# Mutations in a nanobody against an MmcQ/YjbR family protein

The target was a bacterial MmcQ/YjbR family DNA-binding protein.

Target sequence: MTTHDDVRRICSRLPGAVEGVDRFGFSVEVKGKFKGFLWTWAERIDPKKARVVNDSVLAIIVPGLAAKDAINQSDPDKYIIDPHYNGFPAVLVRLDAVDPEELEDLIVEAWRCKAPPALVKQYDTSTQ

Starting nanobody, numbered sequentially along the chain: QVQLQESGGGLVQPGGSLRLSCAASGLDIDEYSASWYRQAPGKERELVATTTPFGGLSQYADSVKGRFTISRDNAKNTVSLQMNSLKPEDTAVYYCNLDLDTPGRDEDYWGQGTQVTVSS

Folding the sequences together gives this model.
Amino acid sequence: MTTHDDVRRICSRLPGAVEGVDRFGFSVEVKGKFKGFLWTWAERIDPKKARVVNDSVLAIIVPGLAAKDAINQSDPDKYIIDPHYNGFPAVLVRLDAVDPEELEDLIVEAWRCKAPPALVKQYDTSTQ
Amino acid sequence: QVQLQESGGGLVQPGGSLRLSCAASGLDIDEYSASWYRQAPGKERELVATTTPFGGLSQYADSVKGRFTISRDNAKNTVSLQMNSLKPEDTAVYYCNLDLDTPGRDEDYWGQGTQVTVSS
Repeated sequence: MTTHDDVRRICSRLPGAVEGVDRFGFSVEVKGKFKGFLWTWAERIDPKKARVVNDSVLAIIVPGLAAKDAINQSDPDKYIIDPHYNGFPAVLVRLDAVDPEELEDLIVEAWRCKAPPALVKQYDTSTQ
Repeated sequence: QVQLQESGGGLVQPGGSLRLSCAASGLDIDEYSASWYRQAPGKERELVATTTPFGGLSQYADSVKGRFTISRDNAKNTVSLQMNSLKPEDTAVYYCNLDLDTPGRDEDYWGQGTQVTVSS
């Protein structure tokens, strides 16, 4: 349903968002520091081997563990639960199951979590 | 107690290579953003390379792109910086940084630094 190009389109509108170099994901640049807010999920397929990147699932930062729990419970077909992420405020969203509007909302909120307050205020003012 | 121990610095000729390593104890590096910074005499500390939690993606300063590679080794709980095609302007003290910026957990750890000298 959604693709990495959809993510690039959404992020192109977010001040300070930059694509990563090694694998797919986005960070916001804050005073010479990069803060990641979404990236591809690495899946444990074989417990004896390293995790393997799954390009169809994104880890996306959320505002806290309460938000994580609410989102995960909203639709178990869209969101993967990985115990490796327990206690970490991110959701693991299936790109082939999430709708474009929900994906955009998730990404913008993830960016808000990491972007400097001045950029967030600027963005919110320009979109009103 | 959290400790970061850097190694691998030294003296090298221009065009040479070094591999810096940062071993962490007292925490699992996988949840942290891991970065290398450097500071030359009389200059501000600057970011060289960073990688996201869970090994998601990396970013580099423009001055080192294509020459330096940041990587993690979760089995050894270490972060490394492979530095190739070294130049005199890469001379600096290099610092390892682990940063966790999540609600309720704001943790920031630094190593003591390792000197890299590229003599012309």

The structures and outcomes described here are predictions from a structural model, and none has been checked by experiment.

## Design 1: D101N

With D101N in CDR3, computed binding fell sharply, and the starting nanobody remained the incumbent, the best design so far. Its Asp101 had formed a salt bridge with target Lys35 and a backbone hydrogen bond to target Lys114. The mutant could not be placed reliably on the target. Asparagine is about the size of aspartate but neutral, which suggested that negative charge mattered beside these lysines.

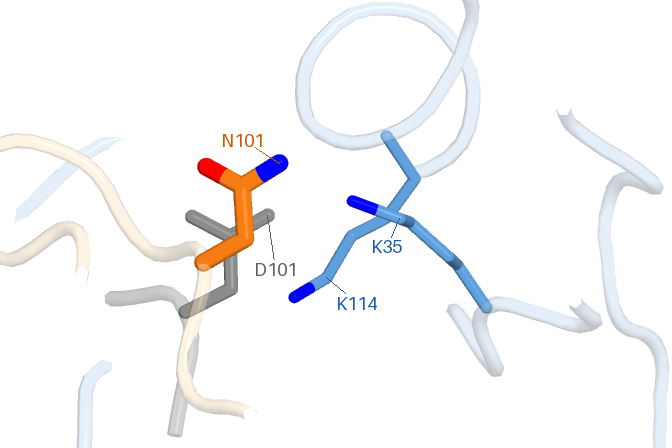
D101N near target Lys35 and Lys114, with the old side chain in gray, the new one in orange and target residues in blue. Here and below, any dashes link polar atoms that lie close in one sampled model; the text follows the consensus of the predictions, so the two can differ.

## Design 2: L57G+S58D

The CDR2 pair L57G+S58D sent computed binding down. Binder Leu57 had rested against target Gly20, Gly25, Phe26 and Trp39, whereas glycine only grazed this region. Binder Asp58 kept the backbone pairing with target Val21, but replaced the serine's hydrogen bond to target Asp22 with a close approach of like charges. Lost packing and repulsion were both plausible costs.

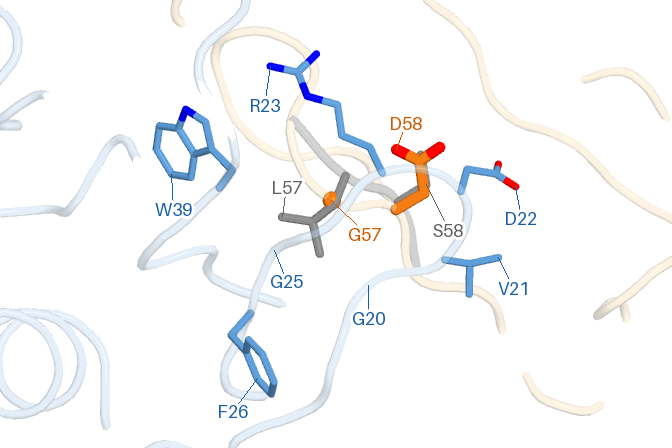
L57G+S58D with target residues including Val21, Asp22, Phe26 and Trp39.

## Design 3: T50R

Computed binding dropped steeply with T50R in CDR2. Binder Thr50 had lain against target Phe34, and the arginine variant had no dependable binding geometry. A long, positive side chain was probably hard to accommodate against an aromatic ring flanked by target Lys33 and Lys35.

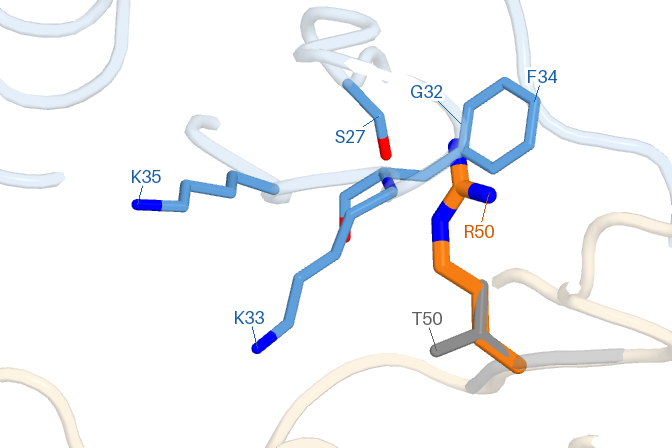
T50R laid onto the incumbent's pose, with target Lys33, Phe34 and Lys35.

## Design 4: G56I

G56I, also in CDR2, lowered computed binding. The backbone of binder Gly56 had hydrogen-bonded to target Arg23. Isoleucine made backbone bonds with target Val21, Asp22 and Arg23 and touched Gly25 and Trp39, but the nanobody shifted. Binder Leu47 and Thr50 lost target Phe34, while binder Thr52 moved from Trp39 to Phe34. The local gains apparently did not repay the disturbance elsewhere.

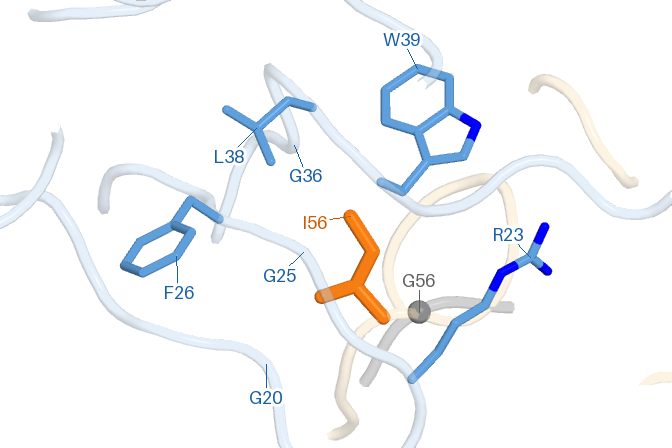
G56I with the old binder laid onto the new pose, near target Arg23, Gly25 and Trp39.

## Design 5: F54H+Q59V

Combining F54H+Q59V in CDR2 brought a large fall in computed binding. Binder Phe54 had nestled among target His84, Tyr85 and Phe88, while binder Gln59 had bonded to the backbone of target Glu19 and touched Phe34. No reliable complex emerged for the mutant. Histidine is more polar than phenylalanine, and valine has no side-chain hydrogen-bonding group, so either could have been responsible.

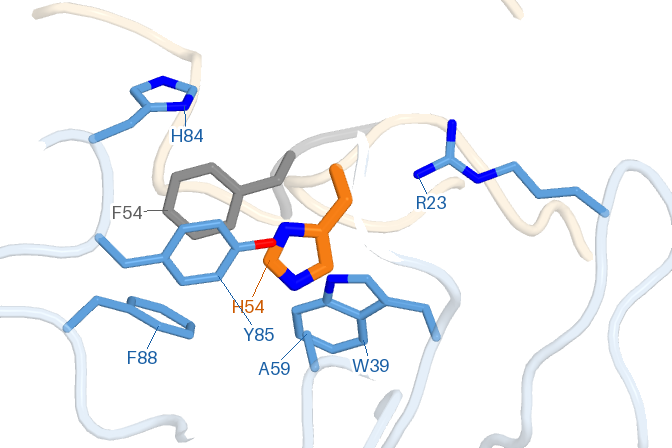
F54H laid onto the incumbent's pose, with target His84, Tyr85 and Phe88.

## Design 6: D30H+L100V

D30H+L100V left computed binding essentially unchanged, and the incumbent stayed. In CDR1, histidine exchanged the aspartate's hydrogen bond to target His84 for packing against the same residue. In CDR3, neither leucine nor valine at position 100 made a lasting target contact. The hydrogen bond therefore seemed replaceable.

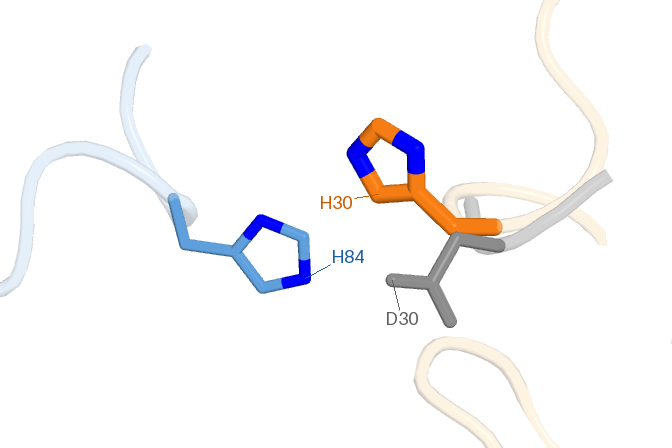
D30H beside target His84.

## Design 7: G55R+D101E

Under G55R+D101E, computed binding went far down. In CDR2, Arg55 retained the glycine's backbone bond to target Arg23, but binder Gly56 lost its own, and binder Pro53 left target Trp39. In CDR3, Glu101 kept the backbone bond to target Lys114 and moved its salt bridge from Lys35 to Lys114, while still touching Lys35. New salt bridges from binder Asp99 and Asp108 to target Lys35 and Lys33, respectively, did not rescue the design. The cost could have come from the disturbed CDR2, the longer acid or both.

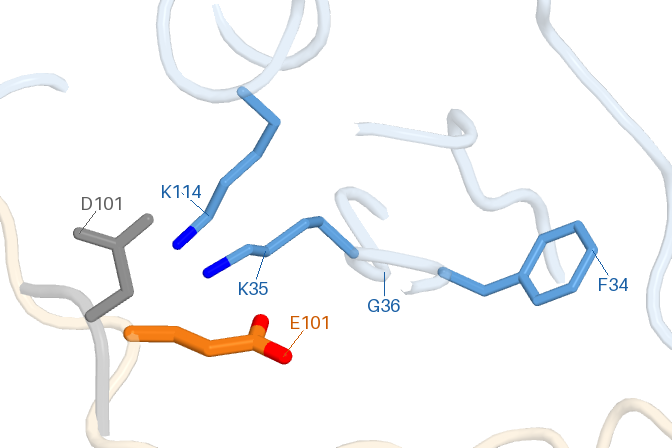
D101E with target Phe34, Lys35, Gly36 and Lys114.

## Design 8: G56K+S58T

The CDR2 mutations G56K+S58T drove computed binding down sharply. Binder Gly56 and Ser58 had hydrogen-bonded along the target loop from Val21 to Arg23, and the mutant's position was uncertain. Lysine added bulk and positive charge near target Arg23, while threonine added a branch beside the paired backbones. Their effects could not be separated.

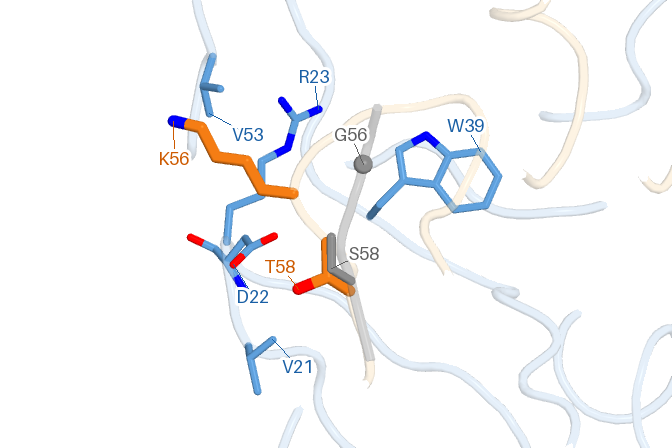
G56K+S58T laid onto the incumbent's pose, with target Val21, Asp22 and Arg23.

## Design 9: D30E

Computed binding held about level with D30E in CDR1, so the mutation was not kept. Glutamate preserved the hydrogen bond to target His84 and also leaned against that residue. The site evidently had room for a longer acid but offered little reward for it.

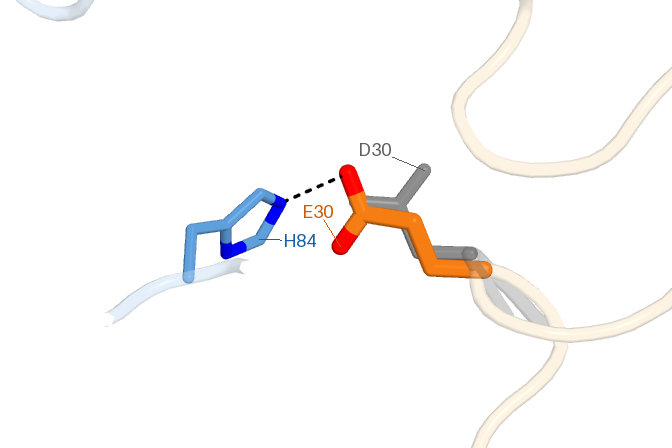
D30E beside target His84.

## Design 10: Q59P+T102N

A steep decline in computed binding followed Q59P+T102N. In CDR2, Gln59 had engaged target Glu19 and Phe34, and in CDR3, Thr102 had touched target Pro89. The model found no trustworthy arrangement for the mutant. Proline removes the glutamine's amide and restricts the backbone, while asparagine lacks threonine's methyl group. As in Design 5, the partner mutation left the role of Gln59 unresolved.

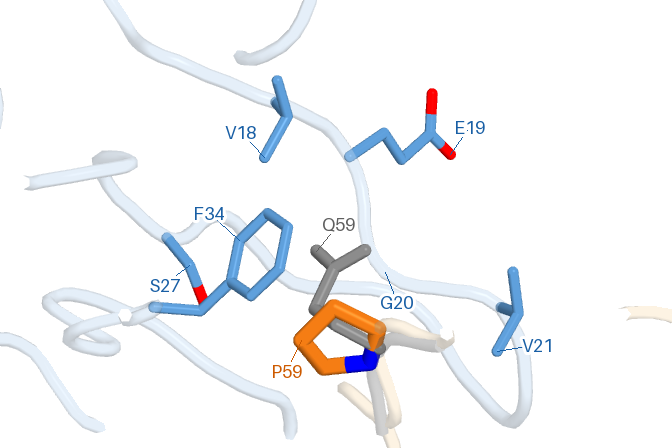
Q59P laid onto the incumbent's pose, with target Glu19, Ser27 and Phe34.

## Design 11: P53M+G55Y

P53M+G55Y in CDR2 greatly reduced computed binding. Binder Pro53 had touched both target Trp39 and Phe88, but methionine reached only Phe88. Binder Tyr55 kept the backbone bond to target Arg23 and added contacts with target Ala42 and Arg51. Meanwhile, binder Thr52 lost Trp39 and binder Gly56 lost Arg23. The pattern resembled Design 7, including its new salt bridges, and hinted that this turn needed its proline and glycines to fit.

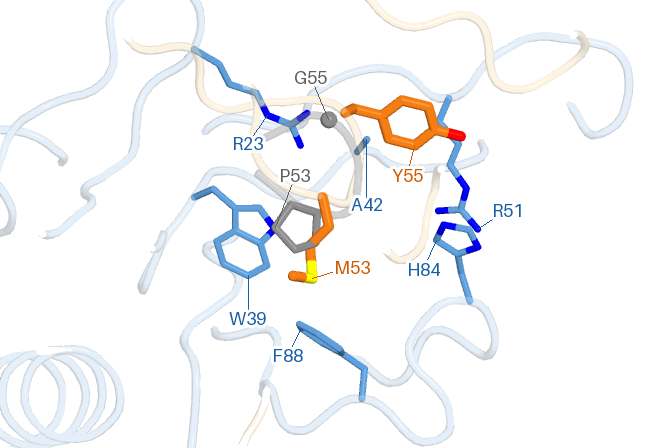
P53M+G55Y with target Arg23, Trp39, Ala42, Arg51 and Phe88.

## Design 12: E31P+G104T

With E31P+G104T, computed binding went up, and this design became the incumbent. In CDR1, Pro31 only brushed target Phe88, as glutamate had. In CDR3, neither glycine nor threonine at position 104 held a target contact. The contacts did not explain the gain. Both mutations restrict backbone motion and might have steadied their loops, but neither was tested alone.

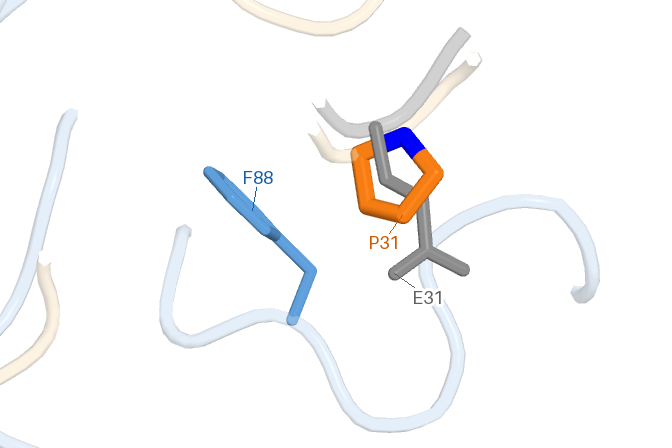
E31P beside target Phe88.

## Design 13: D30W+D101V

Computed binding plunged with D30W+D101V. In CDR1, Asp30 had bonded to and rested against target His84, and in CDR3, Asp101 had engaged target Lys35 and Lys114. The mutant had no well-defined placement. Valine cannot form a salt bridge, so the result agreed with D101N, although the bulky tryptophan might also have contributed.

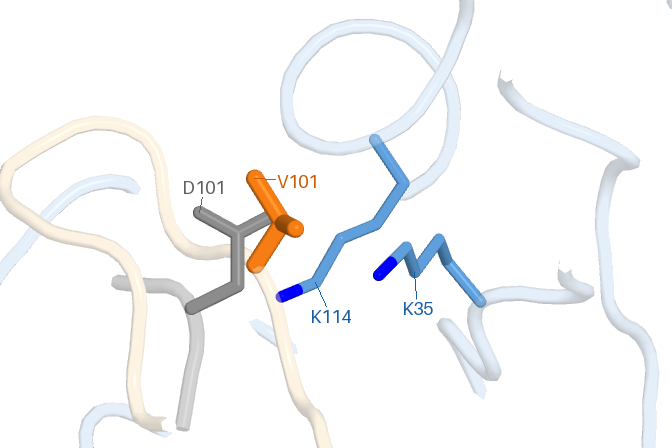
D101V near target Lys35 and Lys114.

## Design 14: P31V+T52F

P31V+T52F took computed binding down. In CDR1, valine skimmed target Phe88 much as proline had. In CDR2, Phe52 gave up the threonine's contact with target Trp39 and lay against Ser27, Phe34, Lys35 and Gly36, while binder Thr50 lost Phe34. The ring might have displaced useful packing, though removing the proline could also have mattered.

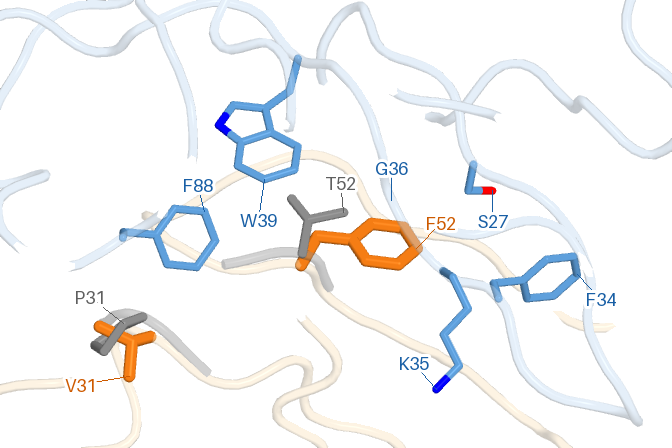
P31V+T52F with target Ser27, Phe34, Lys35, Trp39 and Phe88.

## Design 15: L57F

L57F in CDR2 raised computed binding and gave a new incumbent. In the preceding incumbent, Leu57 had contacted target Gly20, Gly25 and Trp39. Phenylalanine kept these and extended to Arg23, Phe26 and Ser27. Binder Ser58 also gained a backbone bond to target Asp22, although framework Leu47 lost target Gly32. Glycines leave a surface open, and the broad ring probably covered this one more fully than leucine could.

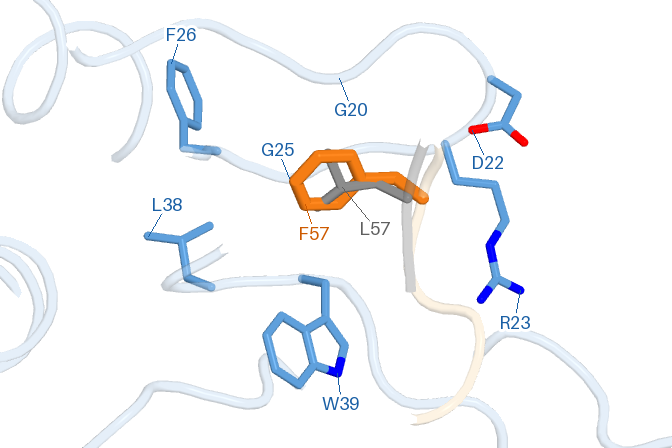
L57F with target Gly20, Arg23, Gly25, Phe26 and Trp39.

## Design 16: P53F+F57L

Computed binding went down markedly with P53F+F57L in CDR2. Binder Phe53 kept the proline's contacts with target Trp39 and Phe88 and added Ile61, but the nanobody moved. Binder Leu57 retained target Gly20, Gly25 and Phe26 while losing Arg23, Ser27 and Trp39. Binder Thr52 also left Trp39, though Phe54 gained it. Undoing L57F presumably accounted for part of the fall, and the larger residue at position 53 might have added to it.

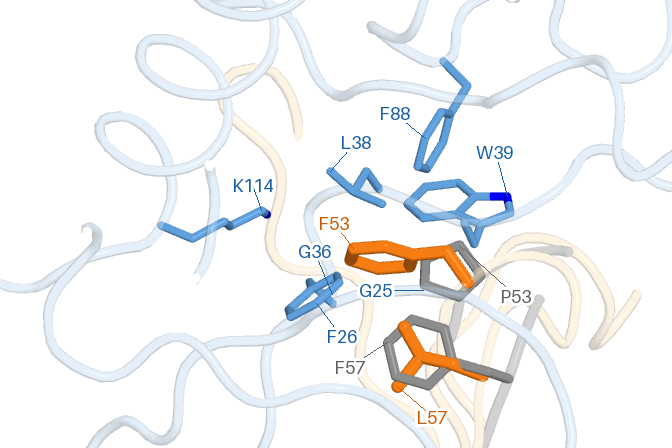
P53F+F57L with target Gly25, Phe26, Trp39 and Phe88.

## Design 17: T52S+D99S

T52S+D99S moved computed binding up, and both mutations passed into the incumbent. In CDR2, serine touched target Trp39 more lightly than threonine had, and binder Phe54 gained contact with that ring. Binder Ser58 lost its backbone bond to target Asp22. In CDR3, Asp99 had paired with target Lys33 in the starting nanobody but no longer had a stable partner, and serine had none either. A smaller residue at position 52 might have let Phe54 settle closer, but the credit could not be assigned to one mutation.

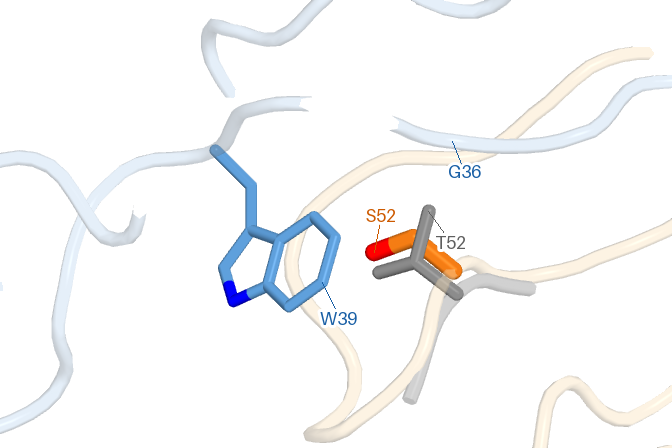
T52S near target Gly36 and Trp39.

## Design 18: P103A

P103A in CDR3 made no appreciable difference to computed binding, and the incumbent was retained. Binder Pro103 had rested against target Pro63, which alanine scarcely reached. This small nonpolar contact seemed to contribute little.

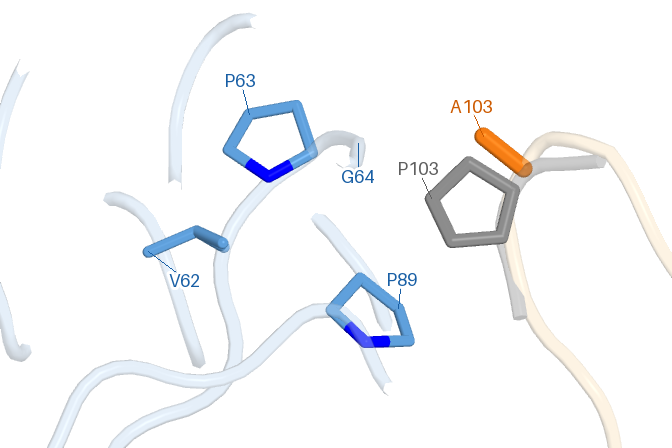
P103A with target Val62, Pro63, Gly64 and Pro89.

## The final design

Design 17 was the best overall, carrying E31P+T52S+L57F+D99S+G104T. Its computed binding was far above that of the starting nanobody, and its interface was predicted with confidence.

Final sequence: QVQLQESGGGLVQPGGSLRLSCAASGLDIDPYSASWYRQAPGKERELVATTSPFGGFSQYADSVKGRFTISRDNAKNTVSLQMNSLKPEDTAVYYCNLSLDTPTRDEDYWGQGTQVTVSS

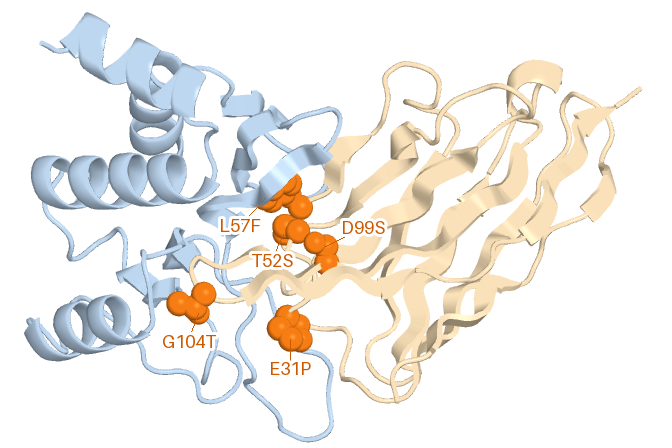
The final complex, with the target in pale blue, the binder in pale orange and side chains that differ from the start as orange spheres.

## What the predictions favored against this target

CDR2 carried most of the modelled interface. The clearest gain came from an aromatic ring at binder position 57, covering target Gly20, Gly25, Phe26 and Trp39. The best design also kept Pro53 against target Trp39 and Phe88, and Phe54 against those residues, His84 and Tyr85. Small side chains were favored around these rings: threonine at 50, serine at 52, and glycines at 55 and 56 beside target Arg23. Binder Ser58 and Gln59 supplied hydrogen bonds to the target stretch from Glu19 to Asp22, although neither was mutated alone.

In CDR3, the predictions favored aspartate at 101, facing target Lys35 and Lys114. Binder positions 30, 100 and 103 tolerated modest changes. Pro31 with Thr104, and Ser52 with Ser99, were supported only as pairs.

The predictions argued against removing the charge at binder position 101 or adding bulk at 50 or 56. With less certainty, they also disfavored large residues at 52, 53 or 55 and an acid at 58 beside target Asp22. Extra contacts tended not to help when they came at the expense of the existing fit of CDR2 against target Arg23, Phe34 and Trp39.